# A helical minibinder against a Neorhizobium TetR family regulator

The binder covered a largely helical surface of a TetR family transcription regulator from Neorhizobium, where nonpolar side chains lay among scattered charged ones. The starting design, a minibinder of 63 residues, rested on it with two helices.

Target sequence: MSKAHRREKQPDHVRRSLLDHAARCAVSEGLASLTLQAVADAAAVTKGGLLHHFPSKQALIEAVFEDLLGKLDVEIDRLMSEDETDQGRFTRAYVDAFFQVTRDGIESPWAALSISCMTDARLRQLWSEWMRERLARHAQTDSHPAFTLARYAADGIWLANLMEADGLPAKELAELRDHLQSLTKQE

Starting binder: MSSDRIRAKLKRAVIYAALFMAMRSGDPEAAFRIIEELIDELDRVFDEEERREREEDRRRRRH

A model of the two together, with the target as the first chain:
């Protein structure tokens, strides 16, 4: 087996590991304290090896955000595939996916990246483009004002949970989730 | 949790989401319009739910 063949397979594994460890470092140490050296150390690669995949801290942060969006996108599609009712289907999946992120709380990489979305134009653009595309794709089923309310409220509950010292009680989250789901029964 | 408490918490959530949007965009007028529209929609939904519950209670009393 050639060395070139092994190198090609190793970069995919290394890239995945770097993304996973970068997300964990952001959660445990905060995004401002994140360094390329710390991520490289956690992934057991050299800083030069990391720079081959991500030439800057910004490139790494953008890649982590894209990875999180991709996971959210897949989870939403999975939830929609299990939902037999087309009216409000995207909104129900969005709400449930975001309540799972909310239950993960401060332990979620989304919490660590939220401040960066406020001040980072590239992350804002990535989110906005993703949301715009999903809303356009689902306009026929998910344009009712109550559904817009449900999605905004899910976002706001996520923020409210982060602002509480101990998070929101699990029973309260369950009741709020049920109410948002009921909003998709409008017509 | 009571319906009044849930309504209050959802109003708070909508405000949080709109403020987050305003900070991202720098457009507070857009955020205020969204807050007003969503709070109006939330109040309409909860008022309708209360009406349905009163009608259901009247049905149950007749049986």
């Amino acid at each position: 087996m050639s060395k070139a063949h092994r190198r090609e397979k190793q970069p995919d594994h290394v890239r995945r590991s770097l993304l996973d460890h970068a997300a964990r470092c952001a959660v445990s140490e905060g995004l401002a304290s994140l360094t390329l050296q710390a991520v490289a150390d956690a992934a057991a690669v050299t800083k030069g090896g990391l720079l081959h995949h991500f030439p800057s801290k910004q490139a790494l942060i953008e890649a982590v955000f894209e990875d999180l969006l991709g996971k959210l996108d897949v989870e939403i599609d999975r939830l929609m595939s299990e939902d037999e009712t087309d009216q409000g289907r995207f909104t129900r999946a969005y709400v449930d996916a975001f309540f799972q992120v909310t239950r993960d709380g401060i332990e979620s990489p989304w919490a660590a990246l939220s401040i960066s979305c406020m001040t980072d134009a590239r992350l804002r653009q990535l989110w906005s483009e993703w949301m715009r595309e999903r809303l356009a794709r689902h306009a026929q089923t998910d344009s009712h004002p109550a559904f817009t309310l449900a999605r905004y409220a899910a976002d706001g509950i996520w923020l409210a949970n982060l602002m509480e010292a101990d998070g929101l009680p699990a029973k309260e989250l369950a009741e709020l989730r049920d109410h948002l789901q009921s909003l998709t029964k409008q017509e | 949790m009571s319906s009044d408490r849930i309504r209050a918490k959802l109003k708070r959530a909508v405000i949080y989401a709109a403020l987050f949007m305003a900070m991202r965009s720098g457009d507070p007028e857009a955020a205020f319009r969204i807050i007003e529209e969503l709070i109006d929609e939330l109040d309409r939904v909860f008022d309708e739910e209360e009406r349905r519950e009163r009608e259901e209670d009247r049905r149950r009393r007749r049986h």

The binder's first helix ran from the target's Glu172 and His179, across Tyr152 to Ala160, to Met118 and Arg124. Its second helix lay along the target's Pro145 to Tyr152 and reached Leu183.

All structures and binding effects here came from computational prediction, not from experiments. Each round applied swaps to the best design so far, called the parent sequence. Swapped residues always belong to the binder.

## The binder's N-terminal end and the helix faces

Round 1 put histidine in place of Ile6 and asparagine in place of Lys9. Predicted affinity decreased sharply. Ile6 had rested against the target's His179, and Lys9 had formed a salt bridge with the target's Glu172. The variant could not be placed reliably, but a short, neutral asparagine cannot supply that charge pairing, and histidine is more polar than isoleucine.

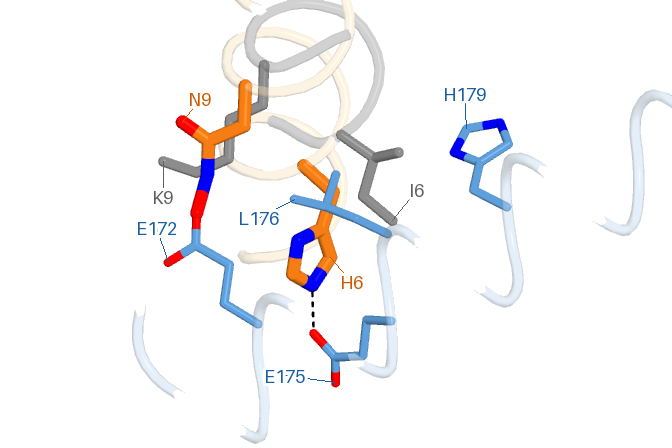
Asparagine in place of Lys9 and histidine in place of Ile6 near target Glu172 and His179, with old side chains gray, new ones orange and target residues blue. Dashes in these pictures mark polar contacts in a single prediction; some don't hold up in repeat predictions, and the text doesn't count them.

Round 2 combined methionine in place of Leu10, alanine in place of Ile34, phenylalanine in place of Leu38 and aspartate in place of Glu41. Predicted affinity fell steeply. On the target, Leu10 had touched Leu176 and Leu180, Ile34 had met Tyr152, and Leu38 had covered Thr148, Leu149 and Tyr152. Glu41 had hydrogen-bonded to the backbone of the target's Ala146, which a shorter aspartate might not reach. No dependable complex emerged to separate these effects.

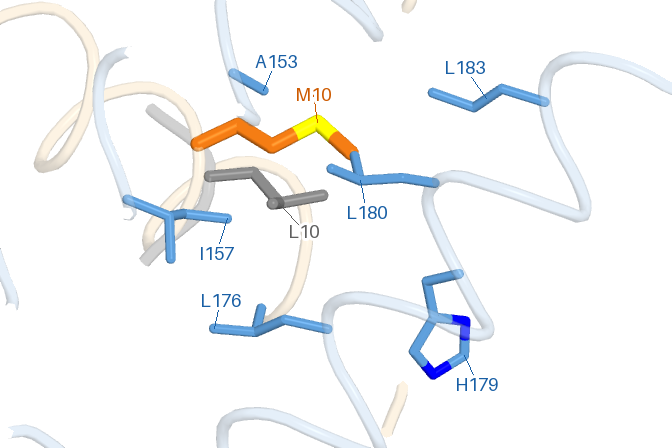
Methionine in place of Leu10, with target Leu176, His179 and Leu180.

Round 3 tried valine in place of Leu10 and isoleucine in place of Ala17, and predicted affinity decreased greatly. The binder's position became uncertain. Valine may have fallen short of the target's Leu176 and Leu180, while isoleucine may have crowded the target's Tyr152, where the small alanine had fitted. Both new residues also branch close to the backbone, which tends to suit helices less well.

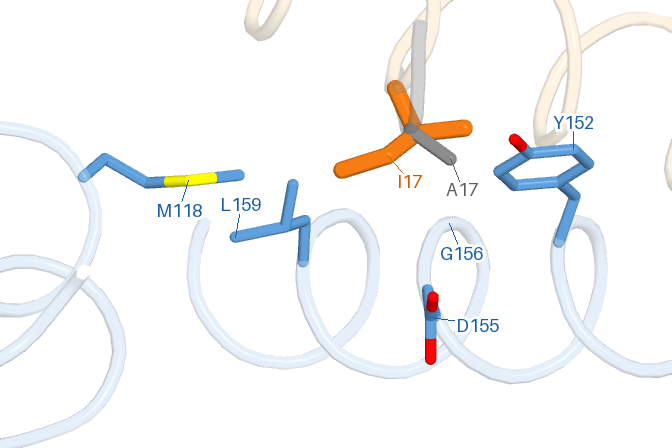
Isoleucine in place of Ala17, with target Tyr152, Asp155 and Gly156.

With arginine in place of Lys9 and leucine in place of Glu49, round 4 decreased predicted affinity. Arginine preserved the positive charge that had paired with the target's Glu172, and Glu49 had only grazed the target's His179 and Ser182. The old contacts did not explain the loss, and the new ones could not be modelled reliably.

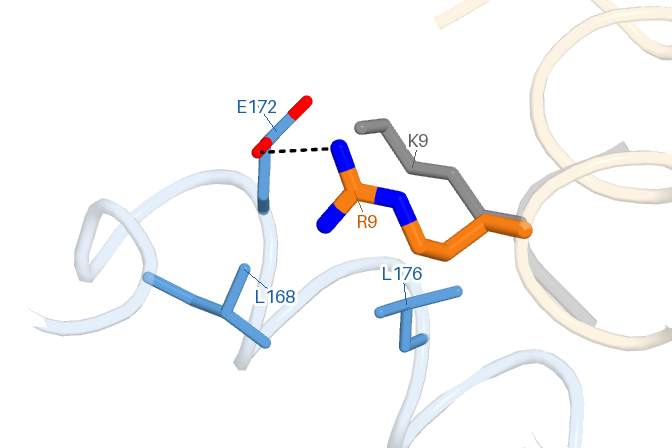
Arginine in place of Lys9, with target Leu168, Glu172 and Leu176.

Round 5 used glutamine in place of Ile6 and serine in place of Leu38. A large decrease in predicted affinity followed. Both swaps made nonpolar contact residues polar, and serine probably left the target's Leu149 and Tyr152 poorly covered, although no trustworthy arrangement was available to confirm this.

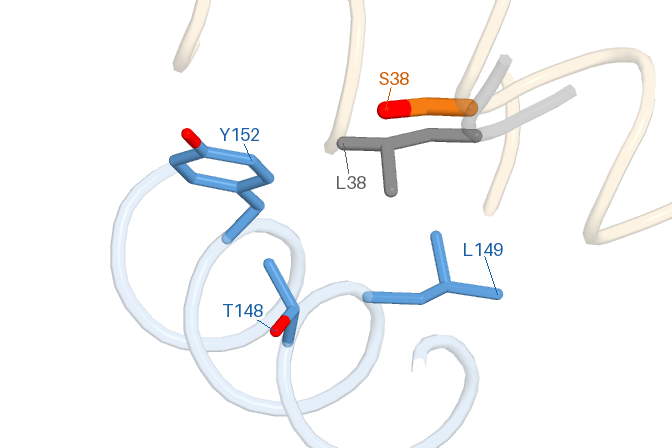
Serine in place of Leu38, with target Thr148, Leu149 and Tyr152.

Round 6 brought phenylalanine in place of Met1, threonine in place of Arg24, and isoleucine in place of both Leu38 and Leu42. Predicted affinity dropped far below that of the parent sequence. Met1 had lain against the target's Glu172 and Glu175, Arg24 had made a backbone hydrogen bond with the target's Arg124, and both leucines had touched the target's Leu149. Added branching near the backbone might have disturbed the helices, but the complex was too uncertain to tell.

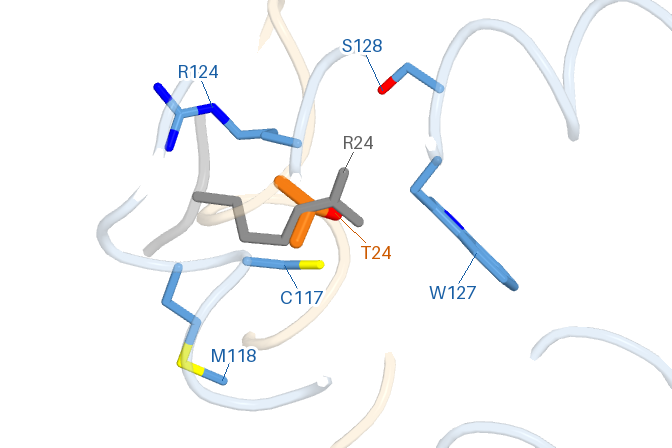
Threonine in place of Arg24, with target Met118, Arg124 and Trp127.

In round 7, valine went in place of Ile6 and arginine in place of Glu41. Predicted affinity decreased heavily. Valine offered the target's His179 less surface, and arginine could not accept the hydrogen bond that Glu41 had taken from the target's Ala146 backbone. Either might have mattered, as the binder again found no clear position. The starting design remained the parent sequence.

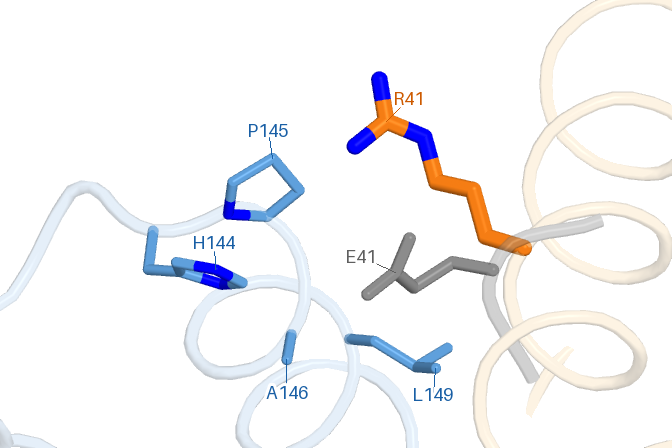
Arginine in place of Glu41, with target Pro145, Ala146 and Leu149.

## The surface from the target's Tyr152 to Met118

Round 8 placed leucine in place of both Val14 and Phe20. Predicted affinity increased greatly. Val14 had only brushed the target's Leu149 and Ala153, whereas the longer Leu14 settled against both and against Tyr152, plausibly filling a nonpolar gap. Leu20 kept the phenylalanine's contacts with the target's Met118 and Leu159 and added Asp155. Elsewhere, binder Arg24 gained the target's Trp127, while binder Ile34 lost Tyr152 and Glu41 lost Leu149. Neither swap was tested alone, and both entered the parent sequence.

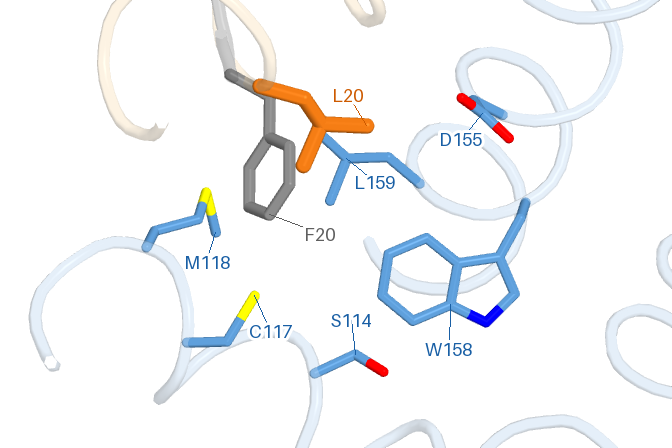
Leucine in place of Phe20, with target Met118, Asp155 and Leu159.

Tryptophan in place of Leu14 and isoleucine in place of Leu38 made up round 9, which decreased predicted affinity sharply. Both leucines had shared the target's Leu149 and Tyr152. The modelled complex was unreliable, but tryptophan may have overfilled a space that suited leucine, and isoleucine may have fitted the neighboring surface poorly.

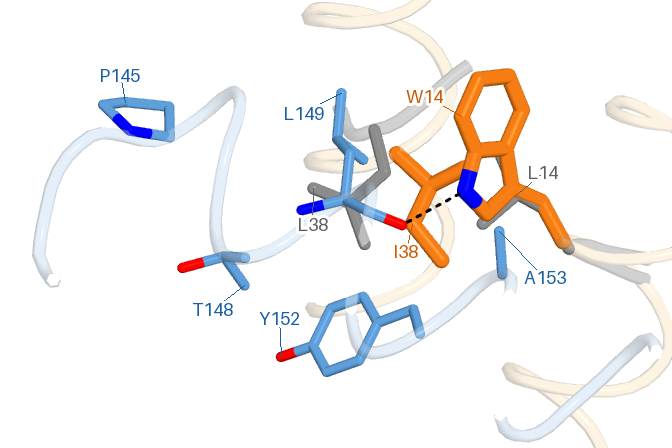
Tryptophan in place of Leu14 and isoleucine in place of Leu38, with target Leu149, Tyr152 and Ala153.

## The edges near the target's His179, Arg124 and Pro145

Round 10 tested tyrosine in place of Ile6 and glutamine in place of Lys9. The decrease in predicted affinity was large, and no convincing complex formed. As in round 1, the variant gave up both the isoleucine against the target's His179 and the charge facing Glu172, so their importance could not be separated.

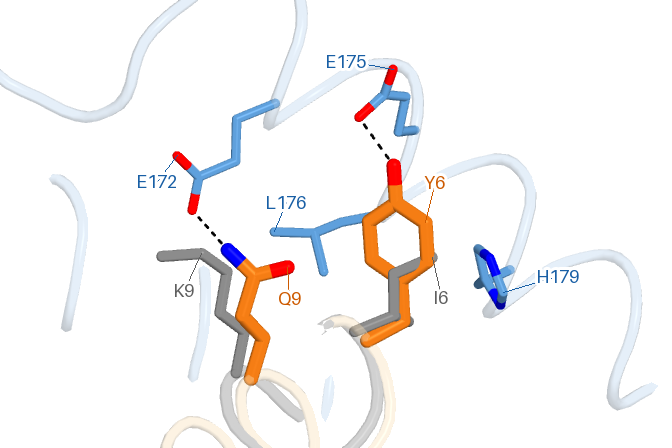
Tyrosine in place of Ile6 and glutamine in place of Lys9, with target Glu172, Glu175 and His179.

Round 11 introduced glutamate in place of Met23 and phenylalanine in place of Glu41, and predicted affinity decreased. Glu23 kept contact with the target's Met118 and formed a salt bridge with Arg124. Phe41 extended the glutamate's contact with the target's Pro145 to Ala146 and Leu149, and binder Lys9 gained Leu176. However, binder Leu14 lost the target's Leu149, Val45 lost Leu183, and Arg24 lost its backbone hydrogen bond with Arg124. These losses may have outweighed the gains, and the parent sequence stayed as it was.

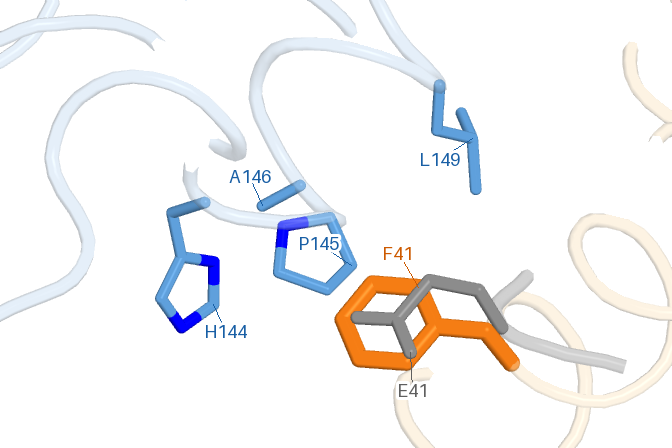
Phenylalanine in place of Glu41, with target Pro145, Ala146 and Leu149.

## The central patch around the target's Tyr152 and Gly156

Round 12 joined methionine in place of Tyr16, leucine in place of Met21, tyrosine in place of Leu38 and glycine in place of Asp57. Predicted affinity increased. Met16 retained the target's Gly156, Leu159, Ala160 and Met163, and Leu21 stayed on Tyr152. Tyr38 kept the leucine's partners and also reached the target's Pro145, while position 57 had no lasting contact before or after. Binder Ile34 and Ile35 gained the target's Tyr152, and Leu10 gained His179.

Fuller packing around Tyr152 may explain the gain, though no swap could be credited alone. Phenylalanine at 38 had accompanied a large loss in round 2, so a ring there was no guarantee. All four swaps passed into the parent sequence.

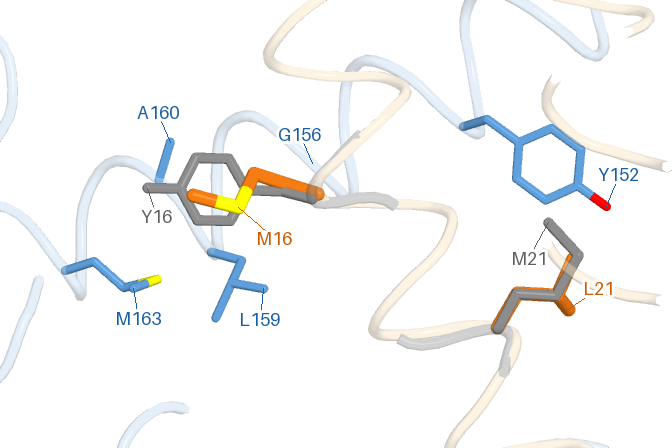
Methionine in place of Tyr16 and leucine in place of Met21, with target Tyr152, Leu159 and Met163.

Round 13 set glycine in place of both Ala17 and Arg58. Predicted affinity decreased steeply. Ala17 had pressed on the target's Tyr152, but Gly17 only skimmed Tyr152, Asp155 and Gly156. Position 58 made no steady contact either way. Binder Leu10, Leu14 and Met16 lost the target's His179, Ala153 and Met163, respectively, suggesting a looser first helix. Binder Glu41 gained the target's Ala146 and Arg44 hydrogen-bonded to Gln186, apparently without compensating.

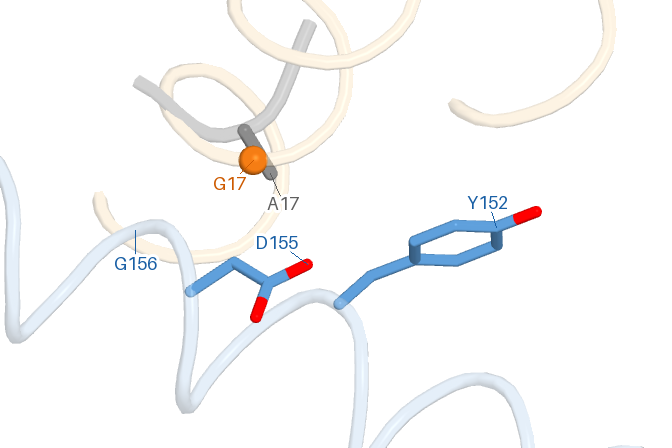
Glycine in place of Ala17, with target Tyr152, Asp155 and Gly156.

For round 14, histidine in place of Arg12 accompanied glycine in place of Ala17, and predicted affinity fell greatly. Arg12 had no stable target contact in this parent sequence, and His12 merely brushed the target's Ala160. Gly17 again made only faint contact, and binder Ala13 lost the target's Gly156.

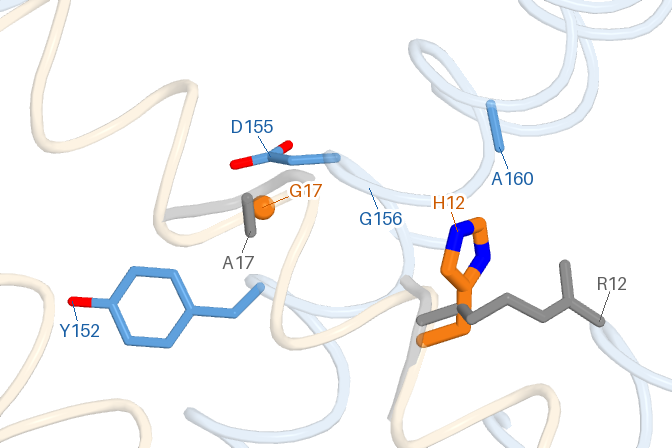
Glycine in place of Ala17 and histidine in place of Arg12, with target Tyr152, Gly156 and Ala160.

Round 15 paired arginine in place of Lys9 with glycine in place of Ala17. Predicted affinity decreased by a wide margin. Arg9 kept the salt bridge with the target's Glu172 but lost the lysine's packing against it. Gly17 sat loosely, while binder Leu14 lost the target's Ala153 and Ile35 lost Tyr152. As the swap common to rounds 13 to 15, glycine at 17 was the likeliest cause, since it removed a packing methyl group and tends to destabilize helices.

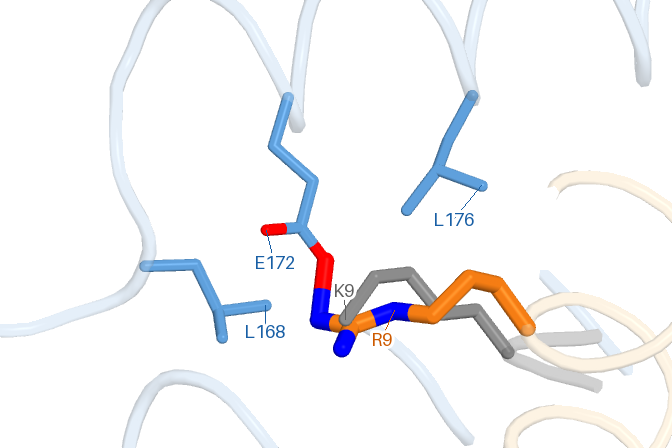
Arginine in place of Lys9, with target Leu168, Glu172 and Leu176.

## What the target wants from a binder

The best design was that of round 12, which also carried the round 8 swaps. Its modelled interface was confident and its predicted affinity far above that of the starting design.

Final binder: MSSDRIRAKLKRALIMAALLLAMRSGDPEAAFRIIEEYIDELDRVFDEEERREREEGRRRRRH

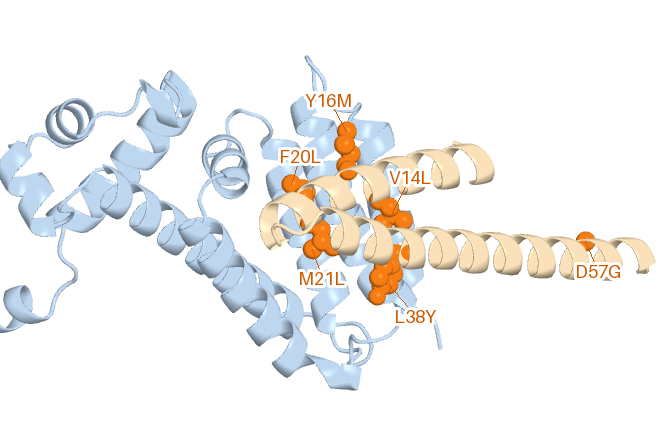
The whole final complex, with the target pale blue, the binder pale orange and side chains that differ from the start as orange spheres.

The predictions favored close nonpolar packing around the target's Tyr152, supplied by binder Leu14, Ala17, Leu21, Ile34, Ile35 and Tyr38, with Leu42 on the adjacent Leu149. Binder Ala13, Met16 and Leu20 continued this cover over the target's Ala153 to Met163. Size appeared to matter: leucine was preferred to valine or tryptophan at 14, and alanine to glycine or isoleucine at 17.

Near the target's Glu172 to Leu180, the predictions favored keeping binder Ile6, Leu10 and the salt-bridging Lys9. They disfavored variants with serine or isoleucine at 38, replacements for Glu41, and added edge contacts that came with lost packing elsewhere. Because every round combined swaps, each preference for a single position remains an inference.